Target, a nucleotidyltransferase domain-containing protein (possibly one domain of it): MGAQRVVLFGSAARGNAGLSSDLDLLVVWDTPLDFLERTVEAYRRLQPRVALDLLVYTPAEMERLAGRPFIQRALEEGKVLYES
Starting binder, a 93-residue minibinder: SMRYWIKLALRFKARKAKRLLKDVKKMPESDEHKEIISKLNDFRKGSKELLAVRDTDGVSDAEFKQRASTLFQLAADLFERATDFLPEAKAAQ

Here is the predicted structure of the unmutated complex.
């Protein structure tokens, strides 16, 4: 989908994922779409068959959010599934 | 349709909110605990209302999209806050 990076984080990244557990993905995507549009488009393209939460941020947003503990923890604990 | 895909994505967010609510309810009560639960319930209520909107209900596409945008931004902020509230090792719960 043209994303720059996809990171699995949360309980699944810590080895606690099961079929009944949510997966958490952080997607870095350089796109002119606004927050709603890119989130919806990501779900449309992926069409997950399991419980999945998507957070879709642009590279500029990631720079701005880099200081938040949540983002730092996601990147520290996360497993990079894709990087262009 | 635009509404179909928005509703699809919103159902995933509502499902996450429901699971977070279950996890947060296991934690000891505090003012922050009560606020997170209240906000998660508000999000679920708003999501249920938007999912129930039919094409014939007189809600414009612009209004539908704006309500969705508000809910998705709320979800991002709230899920971050709820996750930070929970212990790192959720498997122990």
């Amino acid at each position: 989908m043209g994303a720059q990076r996809v990171v699995l984080f949360g309980s699944a990244a810590r080895g606690n994922a099961g079929l009944s557990s949510d997966l958490d993905l952080l997607v870095v995507w350089d796109t002119p779409l606004d927050f709603l549009e890119r989130t919806v488009e990501a779900y449309r393209r992926l069409q997950p068959r399991v419980a999945l939460d998507l957070l879709v941020y642009t590279p500029a947003e990631m720079e701005r959010l880099a200081g938040r503990p949540f983002i730092q923890r996601a990147l520290e604990e996360g497993k990079v599934l894709y990087e262009s | 349709s635009m509404r179909y895909w928005i509703k699809l994505a919103l159902r995933f967010k509502a499902r996450k909110a429901k699971r977070l609510l279950k996890d947060v309810k296991k934690m000891p009560e505090s003012d922050e605990h009560k606020e997170i639960i209240s906000k998660l319930n508000d999000f679920r209520k708003g999501s249920k209302e938007l999912l129930a909107v039919r094409d014939t209900d007189g809600v414009s596409d612009a209004e539908f999209k704006q309500r969705a945008s508000t809910l998705f931004q709320l979800a991002a902020d709230l899920f971050e806050r709820a996750t930070d509230f929970l212990p790192e090792a959720k498997a122990a719960q």

Every structure and every binding outcome below is computed; nothing has been measured.

The site on the target combines several surfaces. One helix offers Phe35, Leu36, Glu37, Thr39, Val40, Tyr43 and Arg44. Strands contribute Asp24, Leu52, Asp53, Leu54, Leu55 and Tyr57, and nearby loops add Phe9, Ser21, Asp22, Gln47, Pro48, Val50, Ala51 and Arg68. A second helical stretch supplies Pro69, Phe70 and Arg73. The site is therefore part greasy, part acidic (Asp22, Asp24, Asp53) and part basic (Arg68, Arg73).

The binder meets it with two helices. On helix 1, Trp5, Ile6, Ala9 and Phe12 cover the target's Val40, Tyr43, Arg44, Gln47 and Pro48, while Lys13, Lys16 and Arg19 reach its acidic residues. On helix 3, Lys65, Ala68, Ser69, Phe72 and Ala76 line the helix around Leu36, Phe79 meets Asp53, and Glu80, Thr83 and Asp84 face Arg68, Phe70 and Arg73.

Each candidate below is compared with the parent sequence, meaning the best design so far.

## Candidate 1: Phe12→Met/Glu88→Trp

Could Phe12→Met/Glu88→Trp give the binder a tighter hold on the target?

Prediction: No, a looser hold, by a plain margin. The parent sequence stays.

On binder helix 1, Phe12 rests against target Tyr43 and Pro48. Met12 keeps both and adds Ala51 and Leu52. Near the end of helix 3, Glu88 has only a faint touch on target Arg14, whereas Trp88 lies on Arg73. Binder Arg15 also gains a salt bridge with Asp22, and Ala9 loses Val40. Contacts mostly increase, so they don't explain the result, and the two mutations can't be separated.

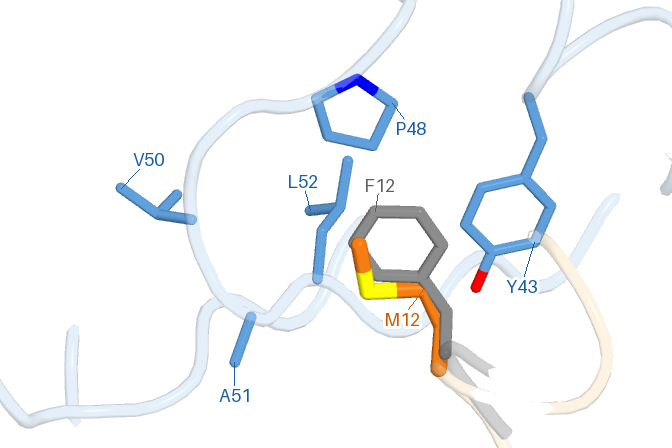
Phe12→Met in close-up, with the old side chain in gray, the new one in orange and target residues Tyr43, Pro48, Val50, Ala51 and Leu52 in blue. In every panel, a dashed line is a polar contact in that particular model; some don't hold up in repeat predictions, and the text doesn't count them.

## Candidate 2: Lys13→Val/Ser69→Gly

Judge the Lys13→Val/Ser69→Gly variant: does binding to the target drop?

Prediction: Yes, it drops, and by a large margin. The parent sequence stays.

Lys13, on binder helix 1, forms a salt bridge with target Asp53, and its side chain hydrogen-bonds to the backbone of Leu54. Val13 loses both and leans on Tyr43 instead. On helix 3, Ser69 sits against target Leu36, and Gly69 leaves little of that contact. A likely contributor is charge, since neutral valine cannot pair with Asp53, but the glycine may share the blame.

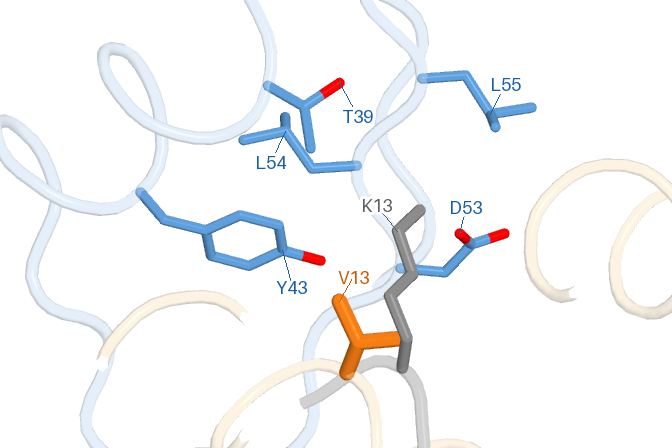
Lys13→Val in close-up, with target residues Thr39, Tyr43, Asp53, Leu54 and Leu55.

## Candidate 3: Ala9→Asp/Gln73→Leu

If you have time, could you check whether Ala9→Asp/Gln73→Leu gives the target a stronger partner than the parent sequence?

Prediction: No, a much weaker one. The parent sequence stays.

Ala9 is a small residue on binder helix 1, tucked against target Val40 and Tyr43. Asp9 stays on Tyr43 and hydrogen-bonds to it, but loses Val40 and comes close to Asp53. On helix 3, Gln73 scarcely meets target Phe35, while Leu73 rests firmly on it. Elsewhere, Lys13 loses its hydrogen bond to the backbone of Leu54. Repulsion between two negative charges, Asp9 and Asp53, probably hurts, though the pair was tested only together.

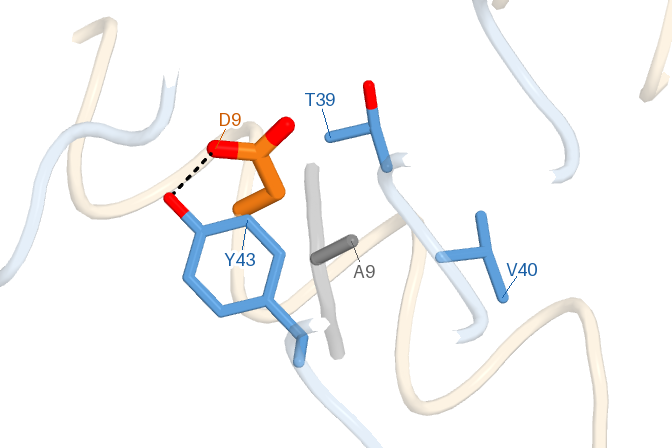
Ala9→Asp in close-up, with target residues Thr39, Val40 and Tyr43.

## Candidate 4: Lys65→Asn

Could Lys65→Asn give the binder a tighter hold on the target?

Prediction: No, a looser hold, by a plain margin. The parent sequence stays.

Lys65, on binder helix 3, lies along target Leu36 and Glu37 and forms a salt bridge with Glu37. Asn65 is shorter and uncharged, and it keeps only Leu36. Around it, binder Ala9 and Phe72 both lose Val40, and Phe72 also loses Thr39. The missing salt bridge is an obvious suspect, but this variant alone can't separate it from the thinner packing nearby.

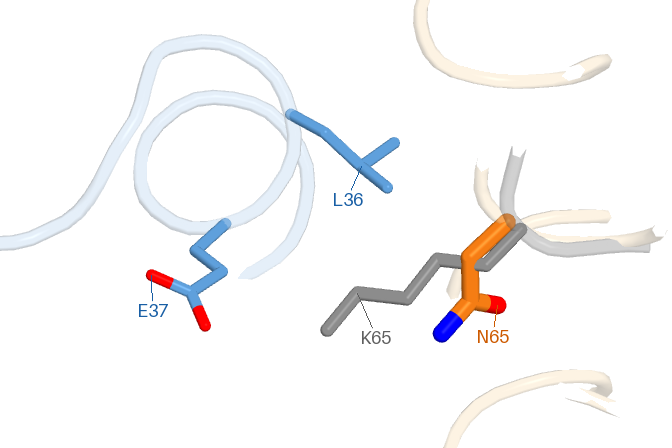
Lys65→Asn in close-up, with target residues Leu36 and Glu37.

## Candidate 5: Lys16→Arg

Judge the Lys16→Arg variant: does binding to the target drop?

Prediction: Yes, it drops, and steeply. The parent sequence stays.

Lys16 sits on binder helix 1 beside the target's acidic cluster, touching Asp22 and Asp53 and pairing with Asp24. Arg16 keeps the salt bridge with Asp24 but gives up the other two contacts. Binder Ala9 and Phe72 also lose Val40, while Phe12 picks up Ala51 and Leu52. Since the positive charge is unchanged, the bulkier arginine may simply fit less well here.

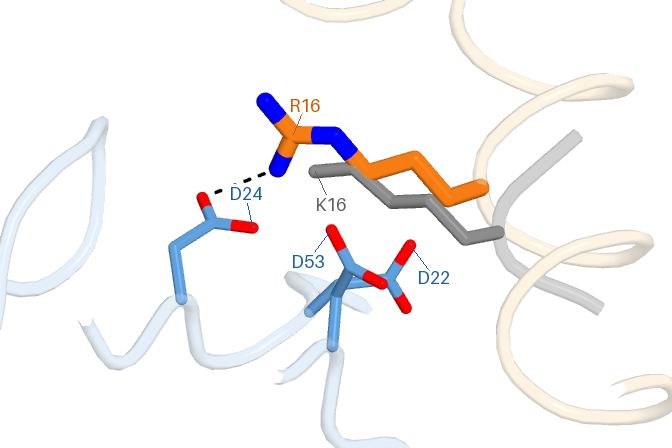
Lys16→Arg in close-up, with target residues Asp22, Asp24 and Asp53.

## Candidate 6: Lys65→Asn/Ala68→Gly

Is Lys65→Asn/Ala68→Gly a stronger partner for the target than the parent sequence?

Prediction: No, a much weaker one. The parent sequence stays.

Both positions are on binder helix 3, facing target Leu36. Asn65 loses the Glu37 salt bridge and hardly meets Leu36, and Gly68 gives up most of alanine's contact with that same leucine. Binder Met2 and Ile6 move onto Leu36, without a predicted rescue. Asn65 alone brought a smaller loss against this same parent, which suggests that Gly68 adds harm, perhaps because glycine lacks a side chain to fill the space.

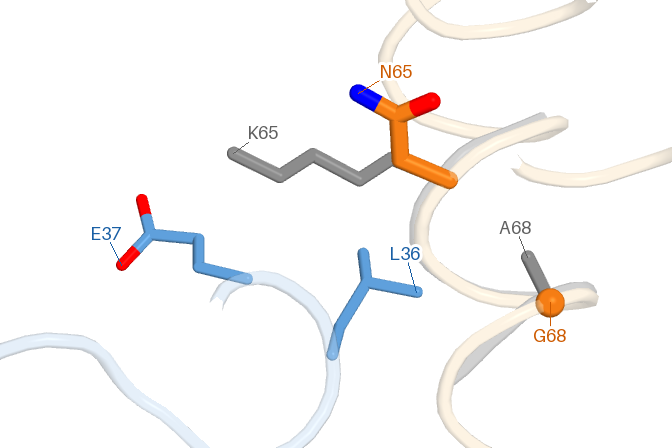
Lys65→Asn/Ala68→Gly in close-up, with target residues Leu36 and Glu37.

## Candidate 7: Phe79→His/Thr83→Ser

Could Phe79→His/Thr83→Ser give the binder a tighter hold on the target?

Prediction: Yes, a tighter hold, by a plain margin. This candidate becomes the parent sequence.

On binder helix 3, Phe79 rests only on target Asp53, a poor match for a greasy ring. His79 hydrogen-bonds to Asp53 and also covers Phe9, Asp24 and Phe70. One turn along, Thr83 touches Phe70; Ser83 keeps that contact and adds a hydrogen bond to Arg73. Binder Arg15 gains a salt bridge with Asp22. Polar side chains probably suit these charged neighbors better, but the mutations came together and neither earns sole credit.

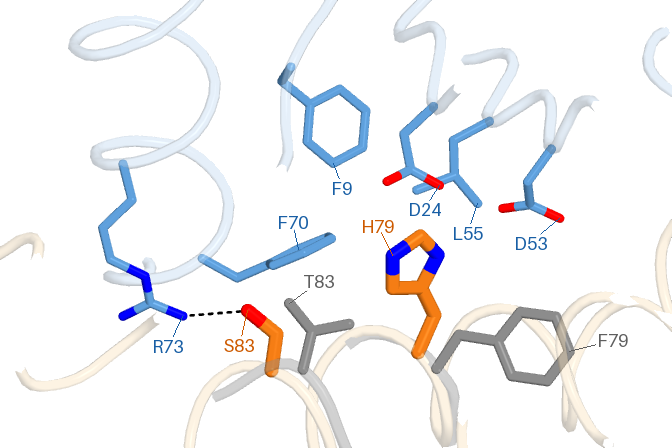
Phe79→His/Thr83→Ser in close-up, with target residues Phe9, Asp24, Asp53, Leu55, Phe70 and Arg73.

## Candidate 8: Arg19→Ser/Ser83→Glu

Judge the Arg19→Ser/Ser83→Glu variant: does binding to the target drop?

Prediction: Yes, it drops, by a plain margin. The parent sequence stays.

Arg19, on binder helix 1, hydrogen-bonds through its side chain to the backbone of target Ser20. Ser19 is too short to keep that bond and only grazes Asp22. On helix 3, Glu83 stays on target Phe70 and gains a salt bridge with Arg14, and its backbone hydrogen-bonds to Arg73. It also comes near Asp24, another negative charge, and that repulsion may offset the gain. Binder Arg15 loses its salt bridge with Asp22. The two mutations remain entangled.

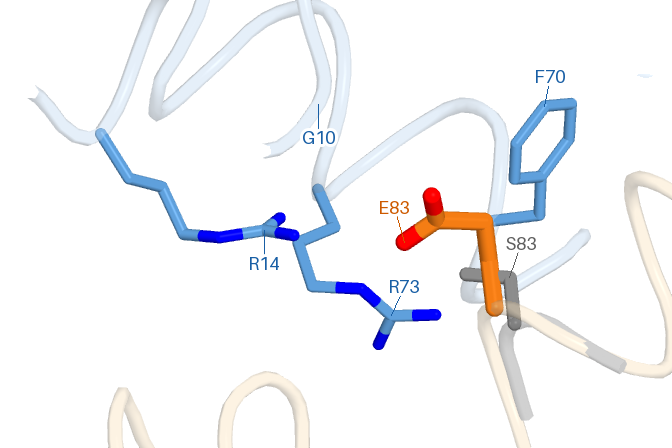
Ser83→Glu in close-up, with target residues Gly10, Arg14, Phe70 and Arg73.

## Candidate 9: Phe12→Val/Ser83→Ala

If there is time to check one more swap on helix 1, does Phe12→Val/Ser83→Ala make a stronger partner than the parent sequence?

Prediction: No, a far weaker one. The parent sequence stays.

Val12 leaves target Tyr43 and Pro48, the two residues Phe12 covers, and touches Leu52 and Asp53 instead. Ala83 stays on Phe70; its side chain can't hydrogen-bond, though its backbone still does so to Arg73. Nearby, binder Ala9 loses Val40 and Arg15 loses Ala51. Valine is smaller than phenylalanine and has no aromatic ring, which probably leaves the Tyr43 and Pro48 surface poorly covered. Ala83 may contribute too.

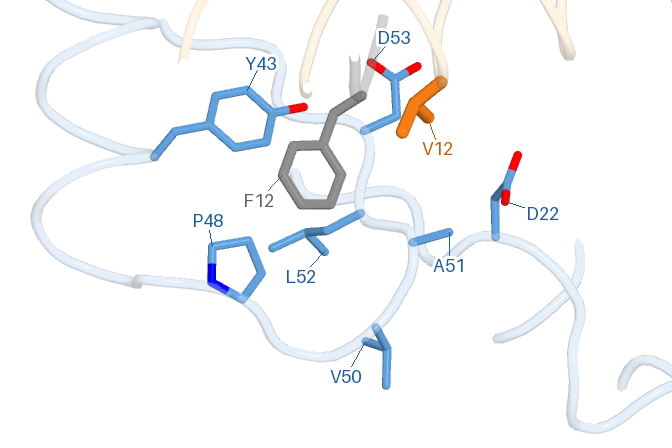
Phe12→Val in close-up, with target residues Asp22, Tyr43, Pro48, Val50, Ala51, Leu52 and Asp53.

## Candidate 10: Gln73→Met/Glu80→Gly

Could Gln73→Met/Glu80→Gly give the binder a tighter hold on the target?

Prediction: No, a looser hold, by a plain margin. The parent sequence stays.

Glu80, on binder helix 3, forms a salt bridge with target Arg68 and rests on Phe70. Gly80 has no side chain to do either, and only its backbone hydrogen-bonds to Arg68. Met73 stays on target Phe35, just as Gln73 does. His79 loses Phe70, and Arg15 loses its salt bridge with Asp22. Losing the charge pair with Arg68 is the likeliest cause, though Met73 isn't ruled out.

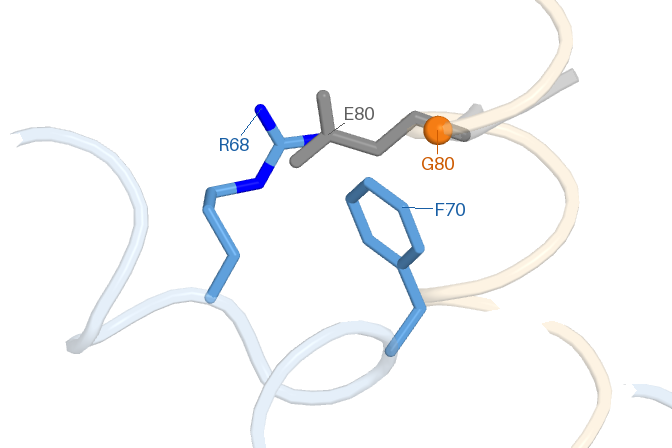
Glu80→Gly in close-up, with target residues Arg68 and Phe70.

## Candidate 11: Arg19→Leu/Glu80→Phe

Judge the Arg19→Leu/Glu80→Phe variant: does binding to the target drop?

Prediction: Yes, it drops, and by a large margin. The parent sequence stays.

Phe80 spreads over target Tyr57, Leu65, Arg68, Phe70 and Ile71, many more residues than Glu80 meets, but it cannot form the salt bridge with Arg68. Leu19 touches Asp22 and loses arginine's hydrogen bond to the backbone of Ser20. Extra greasy contact apparently doesn't repay the lost polar pairings, though the shares of the two mutations are unknown.

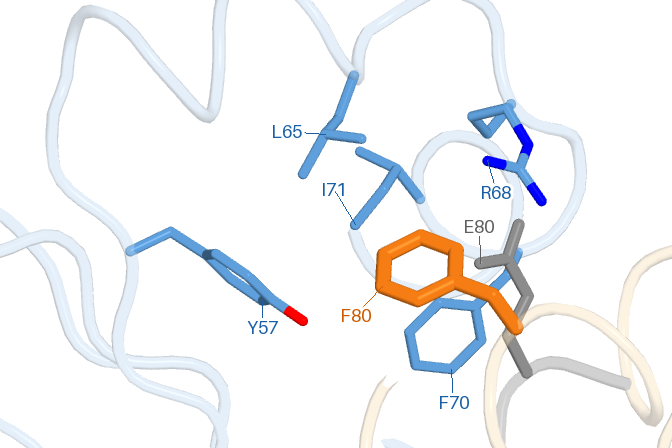
Glu80→Phe in close-up, with target residues Tyr57, Leu65, Arg68, Phe70 and Ile71.

## Candidate 12: His79→Arg

If you have time, could you check whether His79→Arg gives the target a stronger partner than the parent sequence?

Prediction: No, an equivalent one. The parent sequence stays.

His79 hydrogen-bonds to target Asp53 and rests on Phe9, Asp24 and Phe70. Arg79 keeps Phe9 and Phe70 and forms salt bridges with both Asp24 and Asp53. Binder Lys13 loses its packing on Asp53. A positive charge suits this acidic pair, which may be why arginine can stand in for histidine, but the added salt bridges bring no predicted gain.

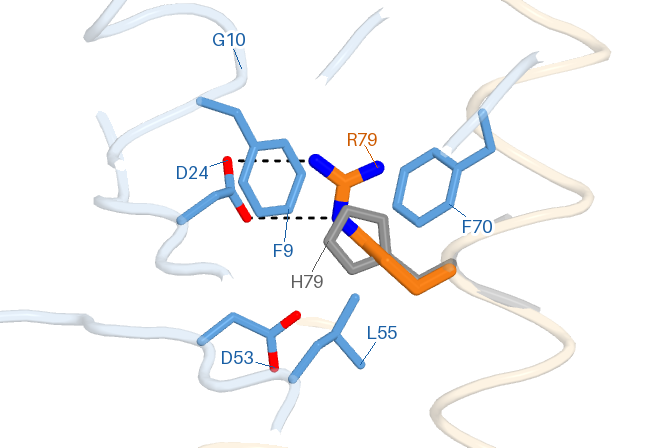
His79→Arg in close-up, with target residues Phe9, Gly10, Asp24, Asp53, Leu55 and Phe70.

## Candidate 13: Lys65→Leu

Could Lys65→Leu give the binder a tighter hold on the target?

Prediction: No, the hold stays similar. The parent sequence stays.

Leu65 gives up the salt bridge with target Glu37 and keeps just a trace of contact with Leu36. On contacts alone a loss would be expected, so they don't explain this result. It does bear on the earlier Asn65 candidate: losing the Glu37 salt bridge is not enough, by itself, to account for that drop.

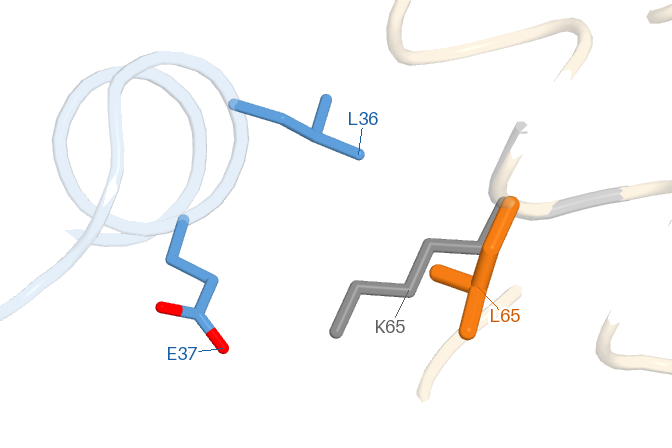
Lys65→Leu in close-up, with target residues Leu36 and Glu37.

## Candidate 14: Glu80→Trp

Judge the Glu80→Trp variant: does binding to the target drop?

Prediction: Yes, it drops, and by a large margin. The parent sequence stays.

Trp80 hydrogen-bonds to target Tyr57 and lies across Tyr57, Leu65, Arg68, Phe70 and Ile71. What disappears is the salt bridge with Arg68. Binder Arg15 also loses its salt bridge with Asp22, and Ser83 its hydrogen bond to Arg73. This mutation stands alone, so the loss belongs to position 80. An uncharged ring, however large, probably can't replace the negative charge facing Arg68.

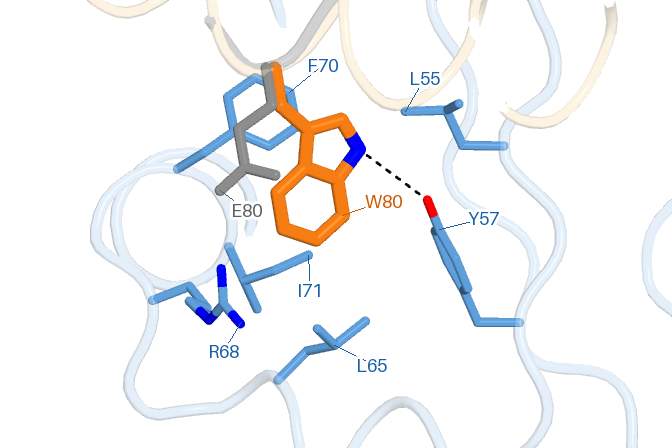
Glu80→Trp in close-up, with target residues Leu55, Tyr57, Leu65, Arg68, Phe70 and Ile71.

## Candidate 15: His79→Asn

Does His79→Asn give the target a stronger partner than the parent sequence?

Prediction: No, a weaker one, by a plain margin. The parent sequence stays.

Asn79 keeps the hydrogen bond to target Asp53 but loses Phe9, Asp24 and Phe70. Binder Lys13 also gives up its packing on Asp53. The hydrogen bond alone is evidently not enough in the model; asparagine is probably too small to cover the neighbors that histidine and arginine both reach.

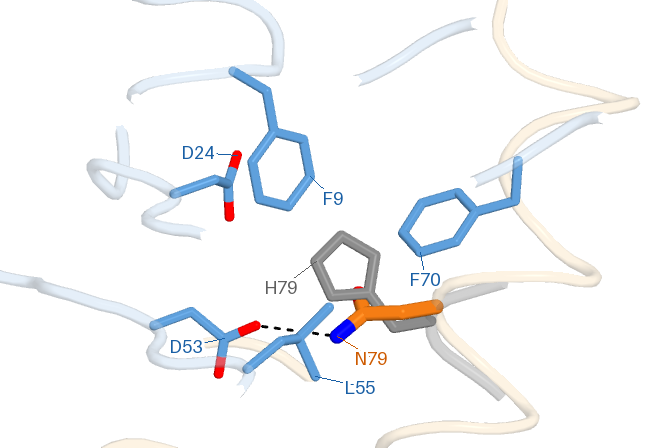
His79→Asn in close-up, with target residues Phe9, Asp24, Asp53, Leu55 and Phe70.

## Candidate 16: Glu80→Leu

Could Glu80→Leu give the binder a tighter hold on the target?

Prediction: No, a much looser hold. The parent sequence stays.

Leu80 rests on target Arg68, Phe70 and Ile71, without the salt bridge to Arg68. Binder Arg15 loses its salt bridge with Asp22, and Ser83 now hydrogen-bonds to Arg73 through its backbone rather than its side chain. As with Trp80, a single mutation trades charge for greasy contact, and the missing negative charge is the likely reason for the loss.

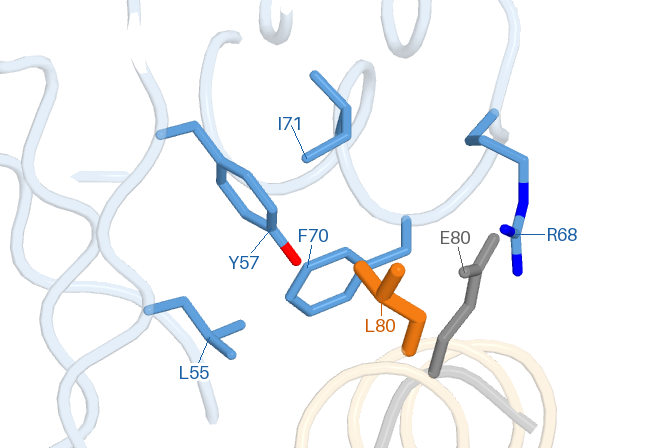
Glu80→Leu in close-up, with target residues Leu55, Tyr57, Arg68, Phe70 and Ile71.

## Candidate 17: Pro87→Val

Judge the Pro87→Val variant: does binding to the target drop?

Prediction: No, it climbs, by a plain margin. This candidate becomes the parent sequence.

Pro87 lies near the end of binder helix 3 and has no lasting contact with the target. Val87 rests on target Arg73, the residue that Ser83 and Asp84 already engage. That is the only change in contacts. It is a modest one, so part of the benefit may come from elsewhere: proline fits poorly within a helix, and valine avoids that problem.

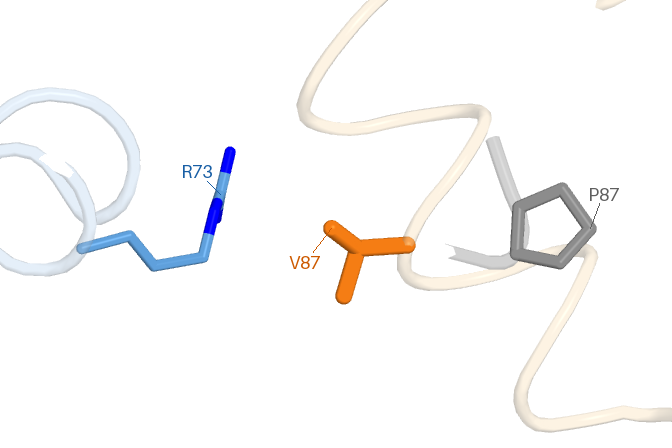
Pro87→Val in close-up, with target residue Arg73.

## Candidate 18: Phe12→Trp/Gln73→Tyr

If you have time, could you check whether Phe12→Trp/Gln73→Tyr gives the target a stronger partner than the parent sequence?

Prediction: No, an equivalent one. The parent sequence stays.

Trp12 keeps target Tyr43 and Pro48 and extends to Val50 and Ala51. Tyr73 stays on Phe35, as Gln73 does. His79 gains Leu55, while binder Trp5 loses Gln47. Keeping an aromatic ring at position 12 may preserve what matters there, although two mutations could also be offsetting each other.

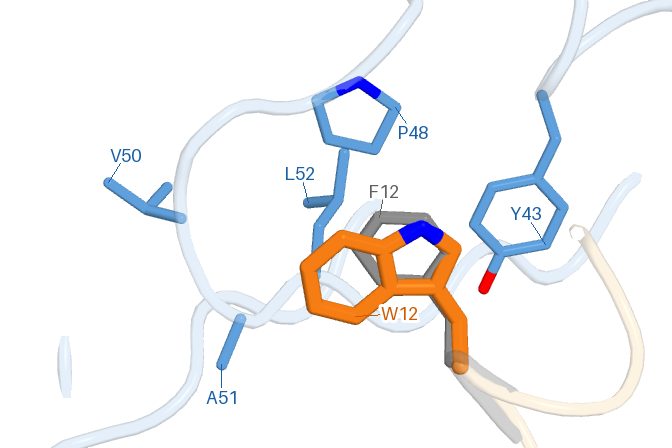
Phe12→Trp in close-up, with target residues Tyr43, Pro48, Val50, Ala51 and Leu52.

## Candidate 19: Glu80→Ala/Asp84→Trp

Could Glu80→Ala/Asp84→Trp give the binder a tighter hold on the target?

Prediction: No, a much looser hold. The parent sequence stays.

Ala80 keeps target Phe70 but not the salt bridge with Arg68. One turn along helix 3, Asp84 pairs with target Arg73; Trp84 covers Pro69 and Arg73 without that salt bridge. Ser83 loses its hydrogen bond to Arg73 as well. Removing two negative charges that face two arginines is the probable cause, with the shares unresolved.

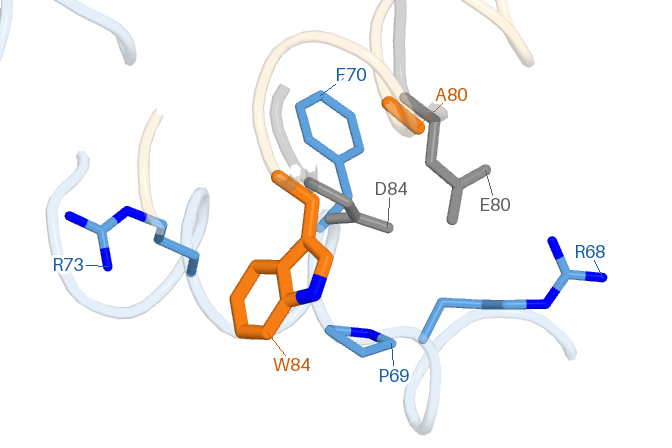
Asp84→Trp/Glu80→Ala in close-up, with target residues Arg68, Pro69, Phe70 and Arg73.

## The best design

The best design is the parent sequence set by Pro87→Val. It carries Phe79→His, Thr83→Ser and Pro87→Val, and is predicted to bind far better than the starting binder.

Final binder: SMRYWIKLALRFKARKAKRLLKDVKKMPESDEHKEIISKLNDFRKGSKELLAVRDTDGVSDAEFKQRASTLFQLAADLHERASDFLVEAKAAQ

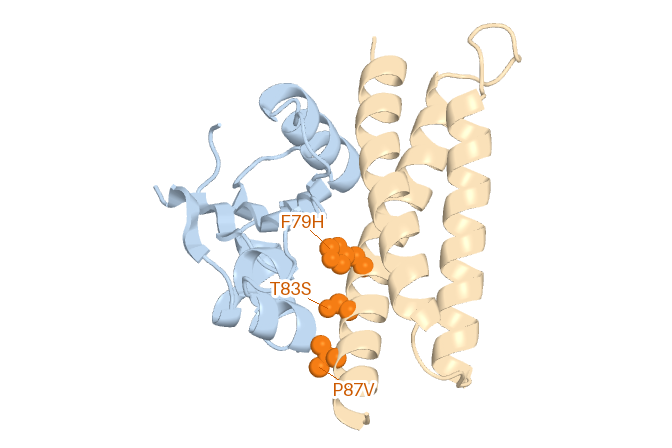
The whole final complex, with the target in pale blue, the binder in pale orange and the side chains that differ from the start as orange spheres.

## What this target wants from a binder

The predictions favor matching charge on both helices. On helix 1, Lys16 is the clearest case: even arginine costs a lot beside Asp22, Asp24 and Asp53. Lys13 appears to matter for Asp53 and Leu54, though its only replacement came with a second mutation. Arg19 was likewise replaced only in losing pairs, so its own weight is uncertain.

On helix 3, position 80 wants a glutamate facing Arg68. Tryptophan and leucine each fail there alone, and glycine, phenylalanine and alanine fail in pairs. Keeping Asp84 opposite Arg73 also looks prudent. Position 79 favors a side chain that is polar and large enough to meet both Asp53 and its neighbors: histidine and arginine are level, and asparagine falls short. Ser83 and Val87 complete the hold around Arg73, Val87 with a predicted gain of its own.

The greasy part of the site calls for fit. Position 12 seems to want an aromatic ring over Tyr43 and Pro48, since phenylalanine and tryptophan keep pace while methionine and valine sit in losing pairs. Small Ala9 and Ala68 seem best left alone, with aspartate at 9 and glycine at 68 both suspect. Position 65 is less strict: leucine matches lysine, but asparagine does not.

Above all, avoid trading a charge pair for greasy surface, and don't judge a mutation by how many residues it touches.